# Minibinder design against a Rhizobium dehydrogenase

Target, a dehydrogenase from Rhizobium (possibly one domain of it): MLLTAVSVLAACSVSTPSARAPINLPAIPVELQDCGEGVLLPDRKLNQLETETYWLRDRKTLKNCRNVHKTTIDFYEDLRTRLSSPD

Starting minibinder: QSSRKKKIMLLFSKQIVQRVRKDSKVSSTTIKTTIKLTARLLKKAFYNYEDPDITEEELIRFLSQ

Predicted complex (target, then binder):
Amino acid sequence: MLLTAVSVLAACSVSTPSARAPINLPAIPVELQDCGEGVLLPDRKLNQLETETYWLRDRKTLKNCRNVHKTTIDFYEDLRTRLSSPD
Amino acid sequence: QSSRKKKIMLLFSKQIVQRVRKDSKVSSTTIKTTIKLTARLLKKAFYNYEDPDITEEELIRFLSQ
């Protein structure tokens, strides 16, 4: 008689109270949220090449920082969600 | 600058994995899933810092220690 498998399936629906507090994750380091400062401009008039170079460098730095920040936030929130559910 | 943020991301990710391992109610499946997801996110972040040399497998190994 292999009917014991039926009683195992019935046990799978046991409702456990979700009174567990979420795991306290460490805070996201501020260094991962810091996008850095813009290029330190010389105290003089910039020529066209310098202006374009510094502008593009700052745009790239900002874009990279925003990508890292979003990736970090998405990871942190996904982990918190998974750890808040005992299943 | 880029190297510093990479080190900080590695250490933070290791802290998260260690915190998860210390919790007595987290299953081994959840720990493995957390490590794989963390490695994937780290690889993506390192690509965004134009450092594509590290592999997901190396990151999984690092986080598994």

Binding was never measured; every structure and outcome here came from a model's predictions.

## 1. N48S

N48S left predicted binding unchanged. Asn48, in the binder's second helix, had rested against target Asn67, while the shorter serine only grazed target Asn64 and Asn67. The original contact apparently contributed little, and the starting design remained the incumbent.

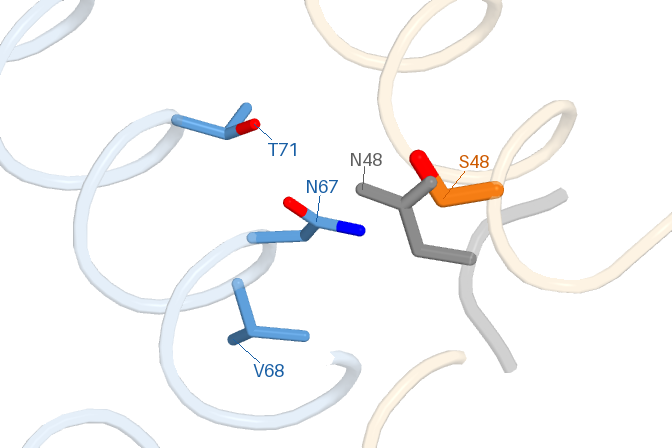
N48S near target Asn67, Val68 and Thr71, with the old side chain in gray, the new one in orange and target residues in blue. These views use one predicted model apiece and draw its polar contacts as dashes; the text follows the consensus of the predictions, so the two can differ.

## 2. Q1R, F12L, I16E, T30D

Together, Q1R, F12L, I16E and T30D reduced predicted binding, and the mutant could not be placed reliably. In the binder's first helix, Phe12 had covered target Pro26 to Pro29 and Tyr76, and Ile16 had met target Pro26, Phe75 and Leu79. Shrinking one and charging the other plausibly spoiled this nonpolar patch, though neither change was isolated. Binder Gln1 and Thr30 had made little or no contact.

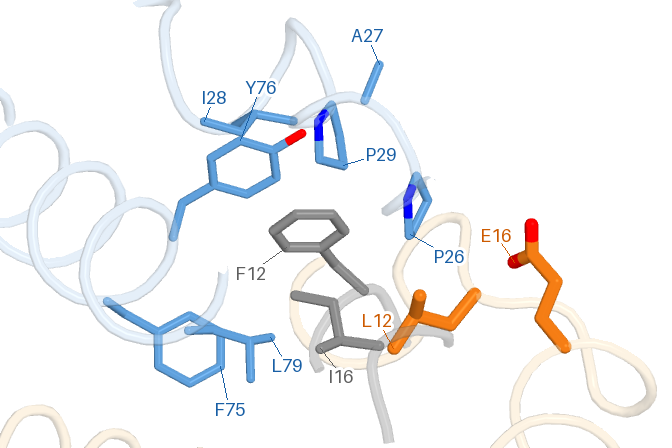
F12L and I16E, overlaid on the earlier pose, near target Pro26, Phe75, Tyr76 and Leu79.

## 3. L37K

L37K was predicted to destabilize the complex, leaving its arrangement uncertain. Leu37, in the second helix, had only brushed target Asp78 and Arg82. Such light contacts do not explain the loss, although a positive charge near that arginine may have been unfavorable.

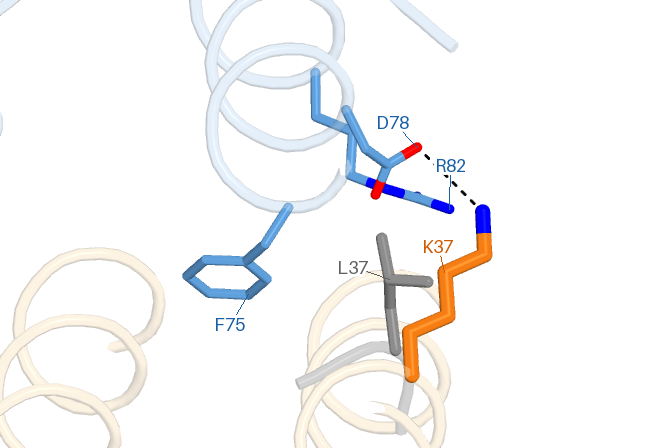
L37K beside target Phe75, Asp78 and Arg82.

## 4. M9A, F12L, T38I, K44R

The mutant carrying M9A, F12L, T38I and K44R had reduced predicted binding and no dependable docking. Binder Met9 had lain against target Leu32 and binder Thr38 against target Phe75, while Lys44 had no stable partner. Trimming both Met9 and Phe12 may have removed too much hydrophobic surface from the first helix, but the effects could not be separated.

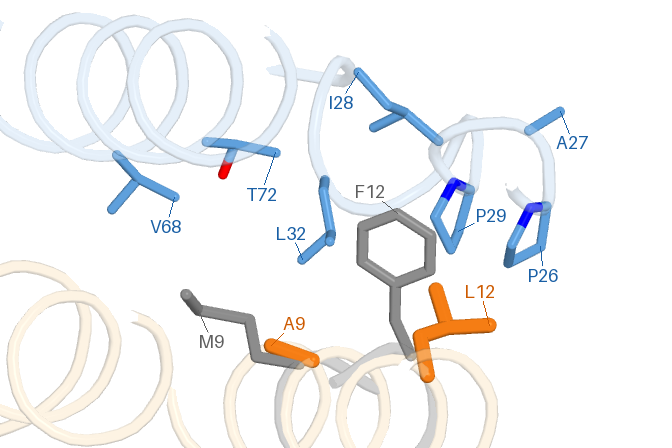
F12L and M9A, superposed on the earlier pose, near target Pro26 to Pro29 and Leu32.

## 5. L41P

With L41P, predicted binding was reduced and the binder's position became unclear. Leu41 had sat against target Phe75 from within the second helix. Proline offers less nonpolar reach and lacks the backbone NH that a helix needs, so both packing and fold may have suffered.

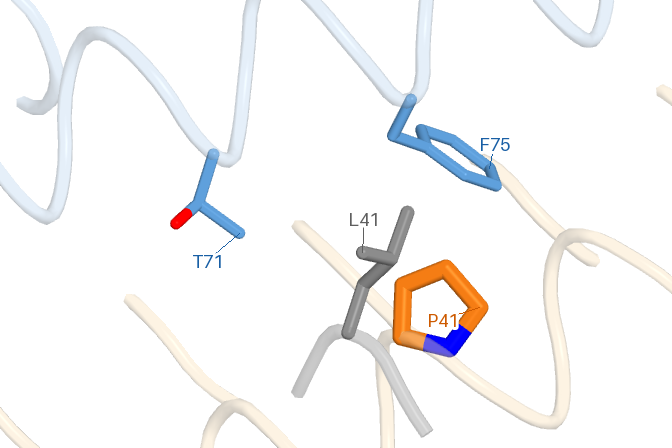
L41P, overlaid on the earlier pose, beside target Thr71 and Phe75.

## 6. Q15W

Q15W reduced predicted binding, and no reliable complex emerged. Gln15, in the first helix, had only skimmed target Pro26. The bulky indole may have been hard to accommodate there, but the contacts did not establish a cause.

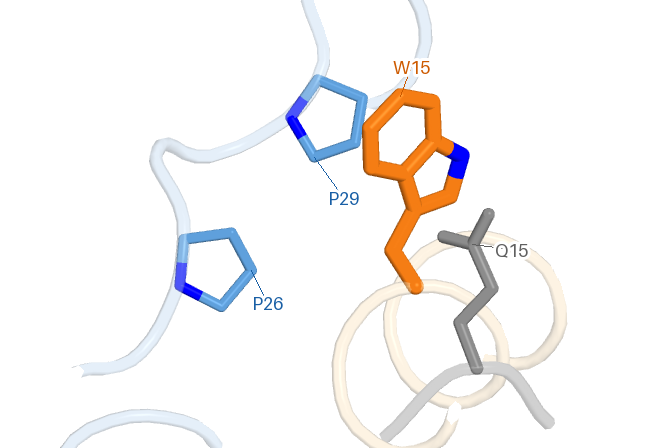
Q15W near target Pro26 and Pro29.

## 7. L41E

L41E was predicted to destabilize the complex, which the model could not assemble with confidence. Glutamate suits a helix far better than proline does, so this result suggested that the hydrophobic contact of binder Leu41 with target Phe75 mattered in itself. A carboxylate is a poor partner for the face of an aromatic ring.

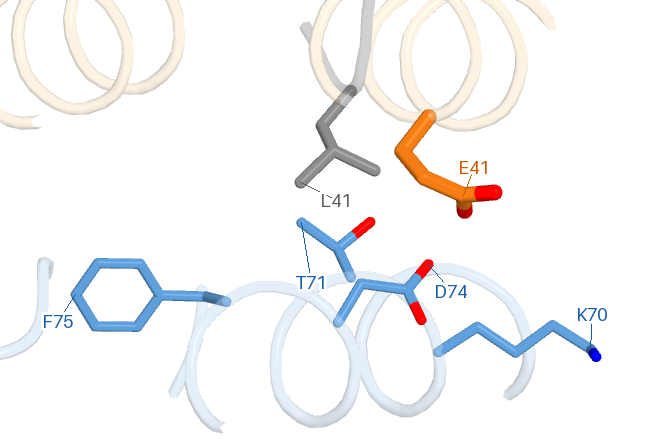
L41E near target Lys70, Thr71, Asp74 and Phe75.

## 8. F12W

F12W greatly improved predicted binding, and the mutant became the incumbent. Like phenylalanine, Trp12 lay against target Ile28 and Pro29, but it also reached target Leu32 and Phe75 and formed hydrogen bonds with target Tyr76 and the Ala27 backbone. The larger ring, with its NH donor, probably suited a nonpolar pocket edged by polar groups.

Elsewhere, binder Leu41 gained contact with target Thr72, and new hydrogen bonds joined binder Lys44 to target Thr71 and the binder Ser27 backbone to target Asp87. Binder Ile16 lost target Leu79, and binder Tyr49 lost target Val68.

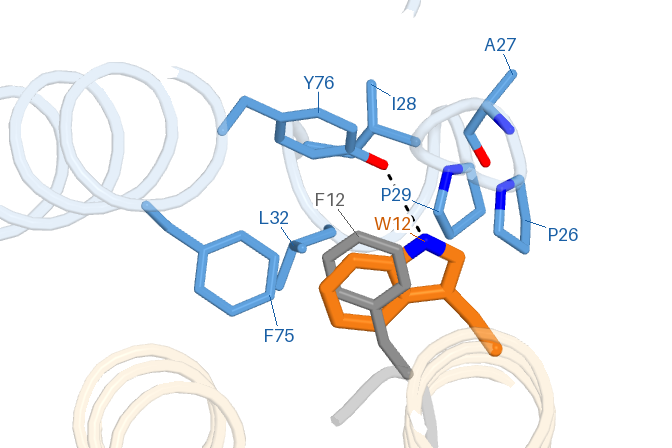
F12W among target Pro26 to Pro29, Leu32, Phe75 and Tyr76.

## 9. R19P

Predicted binding was sharply reduced by R19P, with no trustworthy placement of the binder. Arg19 had hydrogen-bonded to the backbone of target Asn24 and leaned on target Pro26. Proline could not supply that bond and, probably more importantly, would distort the first helix.

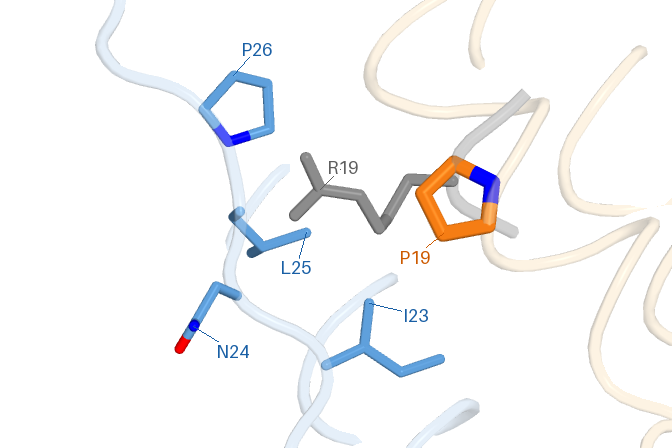
R19P beside target Ile23 to Pro26.

## 10. R4E

R4E made no difference to predicted binding and was not kept. Arg4, early in the first helix, had only glanced off target Glu31, and glutamate made no lasting contact. Tolerance of a charge reversal suggested a peripheral position.

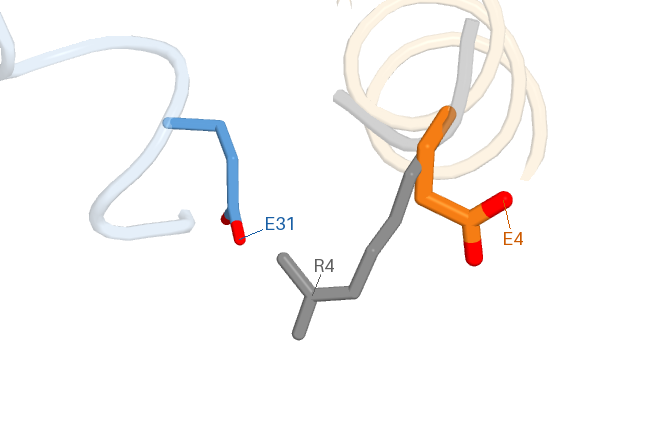
R4E near target Glu31.

## 11. A45V

Predicted binding was unchanged by A45V. Ala45, in the second helix, had been just within reach of target Leu32 and Val68. Valine fitted more closely against Val68, but the hydrogen bond from binder Lys44 to target Thr71 disappeared, perhaps offsetting the gain. The incumbent kept alanine.

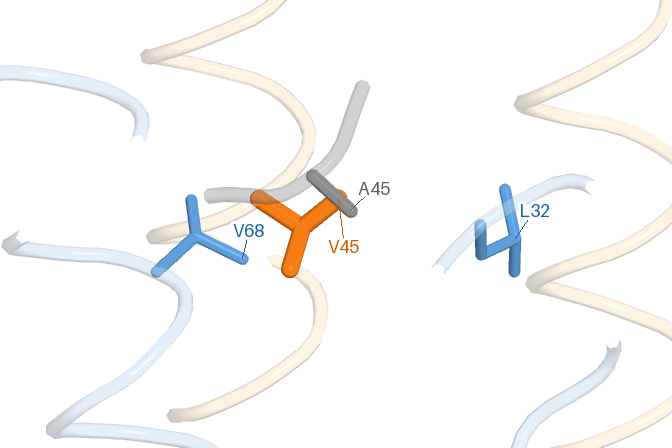
A45V near target Leu32 and Val68.

## 12. N48F

N48F was predicted to stabilize the complex and joined Trp12 in the incumbent. Asn48 had by now been hydrogen-bonding to target Asn64. Phe48 bonded to that residue through its backbone and spread across target Asn64, Asn67 and Val68. Since serine had been neutral, the benefit probably came from covering more of the target helix.

Binder Met9 also reached target Val68. Binder Trp12 settled against target Ala27 and traded its hydrogen bond to Tyr76 for one to the Pro26 backbone, while binder Lys44 lost its bond to target Thr71.

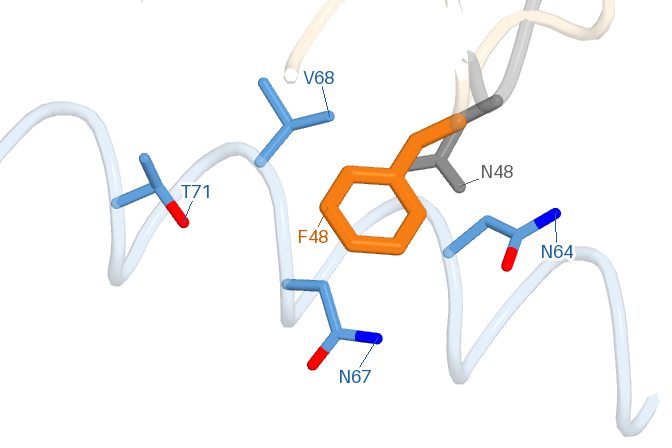
N48F, with the old binder overlaid on the new pose, near target Asn64, Asn67, Val68 and Thr71.

## 13. K5H, Q15W, I16F, D23R

Combining K5H, Q15W, I16F and D23R greatly reduced predicted binding and left the docking unresolved. Binder Lys5 had hydrogen-bonded to the target Asp34 backbone, and binder Gln15 and Ile16 had met target Pro26. Asp23, in a binder loop, had formed a salt bridge with target Arg20, which arginine would be expected to repel. Q15W had already been unfavorable alone, but any of the substitutions could have contributed.

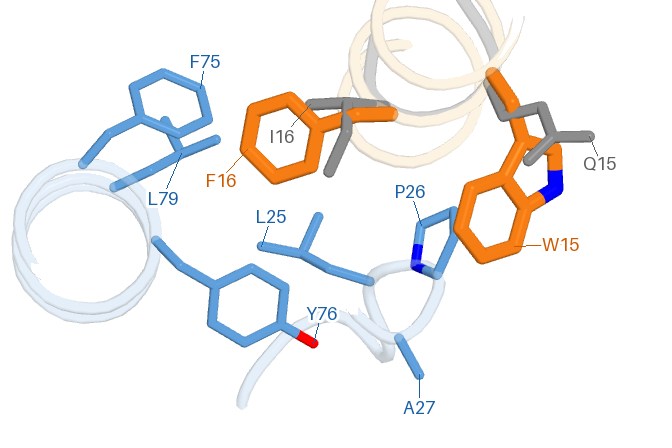
I16F and Q15W, superposed on the earlier pose, near target Leu25, Pro26, Phe75 and Tyr76.

## 14. R19T, K25S, T30E, L59F

R19T, K25S, T30E and L59F together improved predicted binding, and all passed into the incumbent. Binder Thr19 gave up the hydrogen bond to target Asn24 but nestled against target Leu25 and Pro26. In the binder's loop, Ser25 hydrogen-bonded to target Arg20 through both backbone and side chain, where lysine had hardly made contact. Glu30, in the second helix, replaced faint contacts with a salt bridge to target Arg20 and a hydrogen bond to the target Asp87 backbone. Phe59, in the third helix, stayed clear of the target.

Binder Ile8 gained target Leu32, and Met9 lost target Val68. Better charge complementarity around Arg20 was a plausible explanation, though no substitution was tested alone.

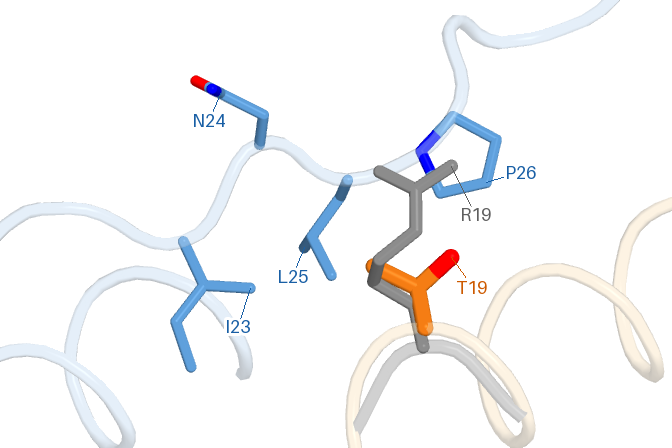
R19T beside target Ile23 to Pro26.

## 15. I16F, V26L, E30A, L41F

The set I16F, V26L, E30A and L41F was predicted to destabilize the complex. Binder Phe16 added target Phe75 and Leu79, Leu26 in the loop pressed against target Arg20 and Leu83, and Phe41 kept the partners of Leu41. Ala30, however, lost the links to target Arg20 and Asp87, and binder Val20, Leu37 and Ala45 parted from target Leu83, Phe75 and Val68, respectively. Either the missing salt bridge or displacement by bulkier side chains could have outweighed the new packing.

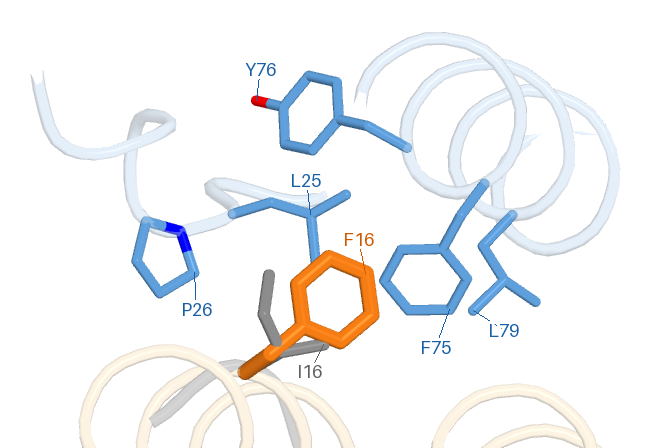
I16F among target Leu25, Pro26, Phe75, Tyr76 and Leu79.

## 16. I8E, W12Y, S25W, E30R

With I8E, W12Y, S25W and E30R, predicted binding was greatly reduced and no convincing binding mode remained. Binder Ile8 had lain against target Pro29, Glu31 and Leu32, so glutamate put like charges close together. Tyr12 lacked the indole that had bonded to the target backbone, and Trp25 and Arg30 replaced the polar partners of target Arg20. Each was a possible cause.

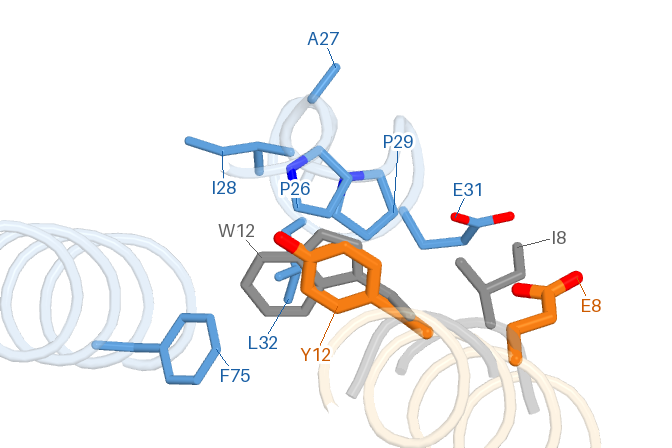
W12Y and I8E near target Pro26 to Pro29, Glu31, Leu32 and Phe75.

## 17. D23V

D23V was predicted to destabilize the complex severely, leaving the binder without a well-defined position. In this incumbent, Asp23 had simply rested against target Ile23, a contact that does not explain the loss. Aspartate may have supported the binder's loop shape or favored the approach of target Arg20.

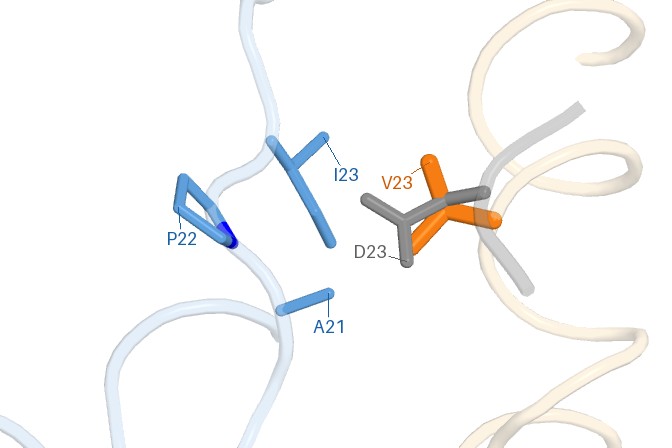
D23V near target Ala21, Pro22 and Ile23.

## 18. M9H

M9H strongly reduced predicted binding, and the modelled placement was unreliable. Binder Met9 had packed against target Leu32. A rigid, more polar imidazole was probably a poor replacement for a flexible hydrophobic chain there.

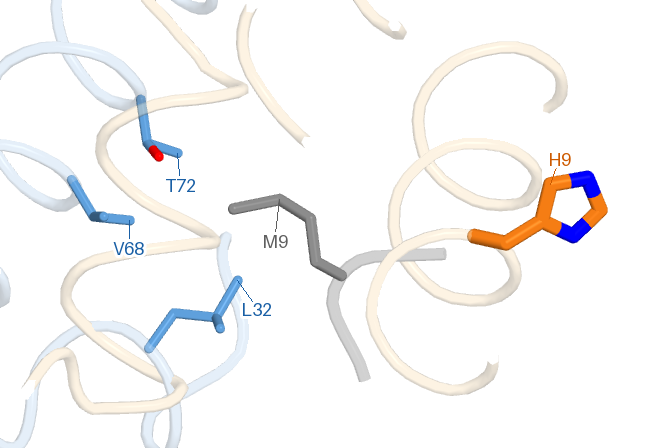
M9H, overlaid on the earlier pose, near target Leu32, Val68 and Thr72.

## 19. T19A

T19A left predicted binding about the same, and the incumbent retained threonine. Ala19 only brushed target Ile23 to Pro26, where Thr19 had sat against Leu25 and Pro26. This side chain appeared dispensable, supporting backbone distortion as the problem with proline.

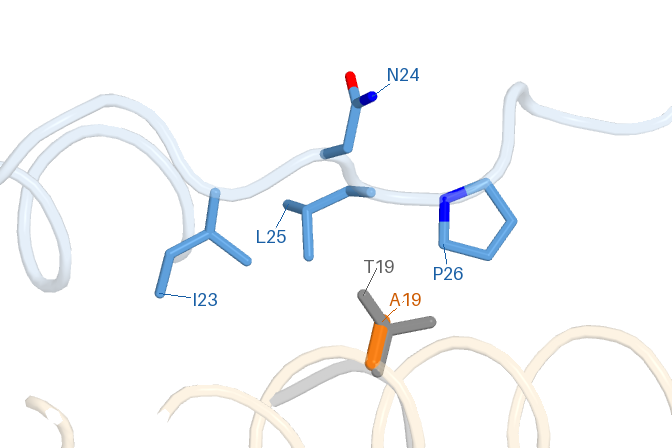
T19A beside target Ile23 to Pro26.

## Final design and what the predictions favored

The best design was mutant 14, carrying F12W, R19T, K25S, T30E, N48F and L59F: QSSRKKKIMLLWSKQIVQTVRKDSSVSSTEIKTTIKLTARLLKKAFYFYEDPDITEEEFIRFLSQ

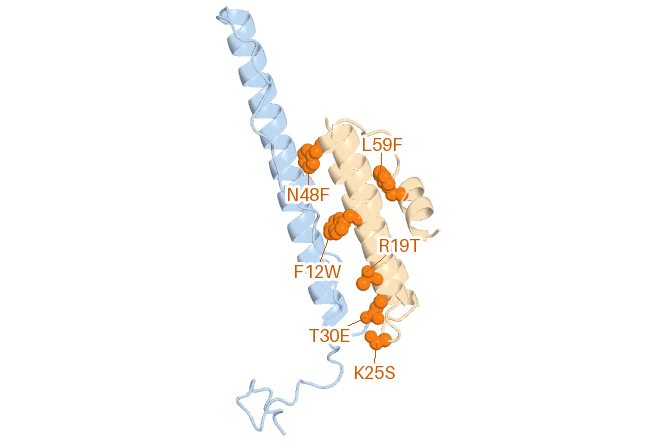
The final complex, with the target in pale blue, the binder in pale orange and side chains that differ from the start as orange spheres.

Its predicted binding was greatly improved over the start, and its interface was modelled with confidence. The predictions favored tryptophan at binder position 12, lodged between the target's Pro26 to Pro29 loop and its Phe75 and Tyr76, with hydrogen bonds to the loop backbone. Around it, they favored nonpolar side chains: Ile8 and Met9 on target Leu32, Ile16 on target Leu25 and Pro26, Leu37 and Leu41 on target Phe75, and an aromatic ring at 48 across target Asn64 to Val68. Near target Arg20, they favored keeping binder Asp23 and, on the evidence of combined substitutions only, Ser25 and Glu30.

Binder positions 4, 19 and 45 tolerated some variation. The predictions argued against proline within the contacting helices, charged or polar replacements at 9, 37 and 41, tryptophan at 15 and valine at 23.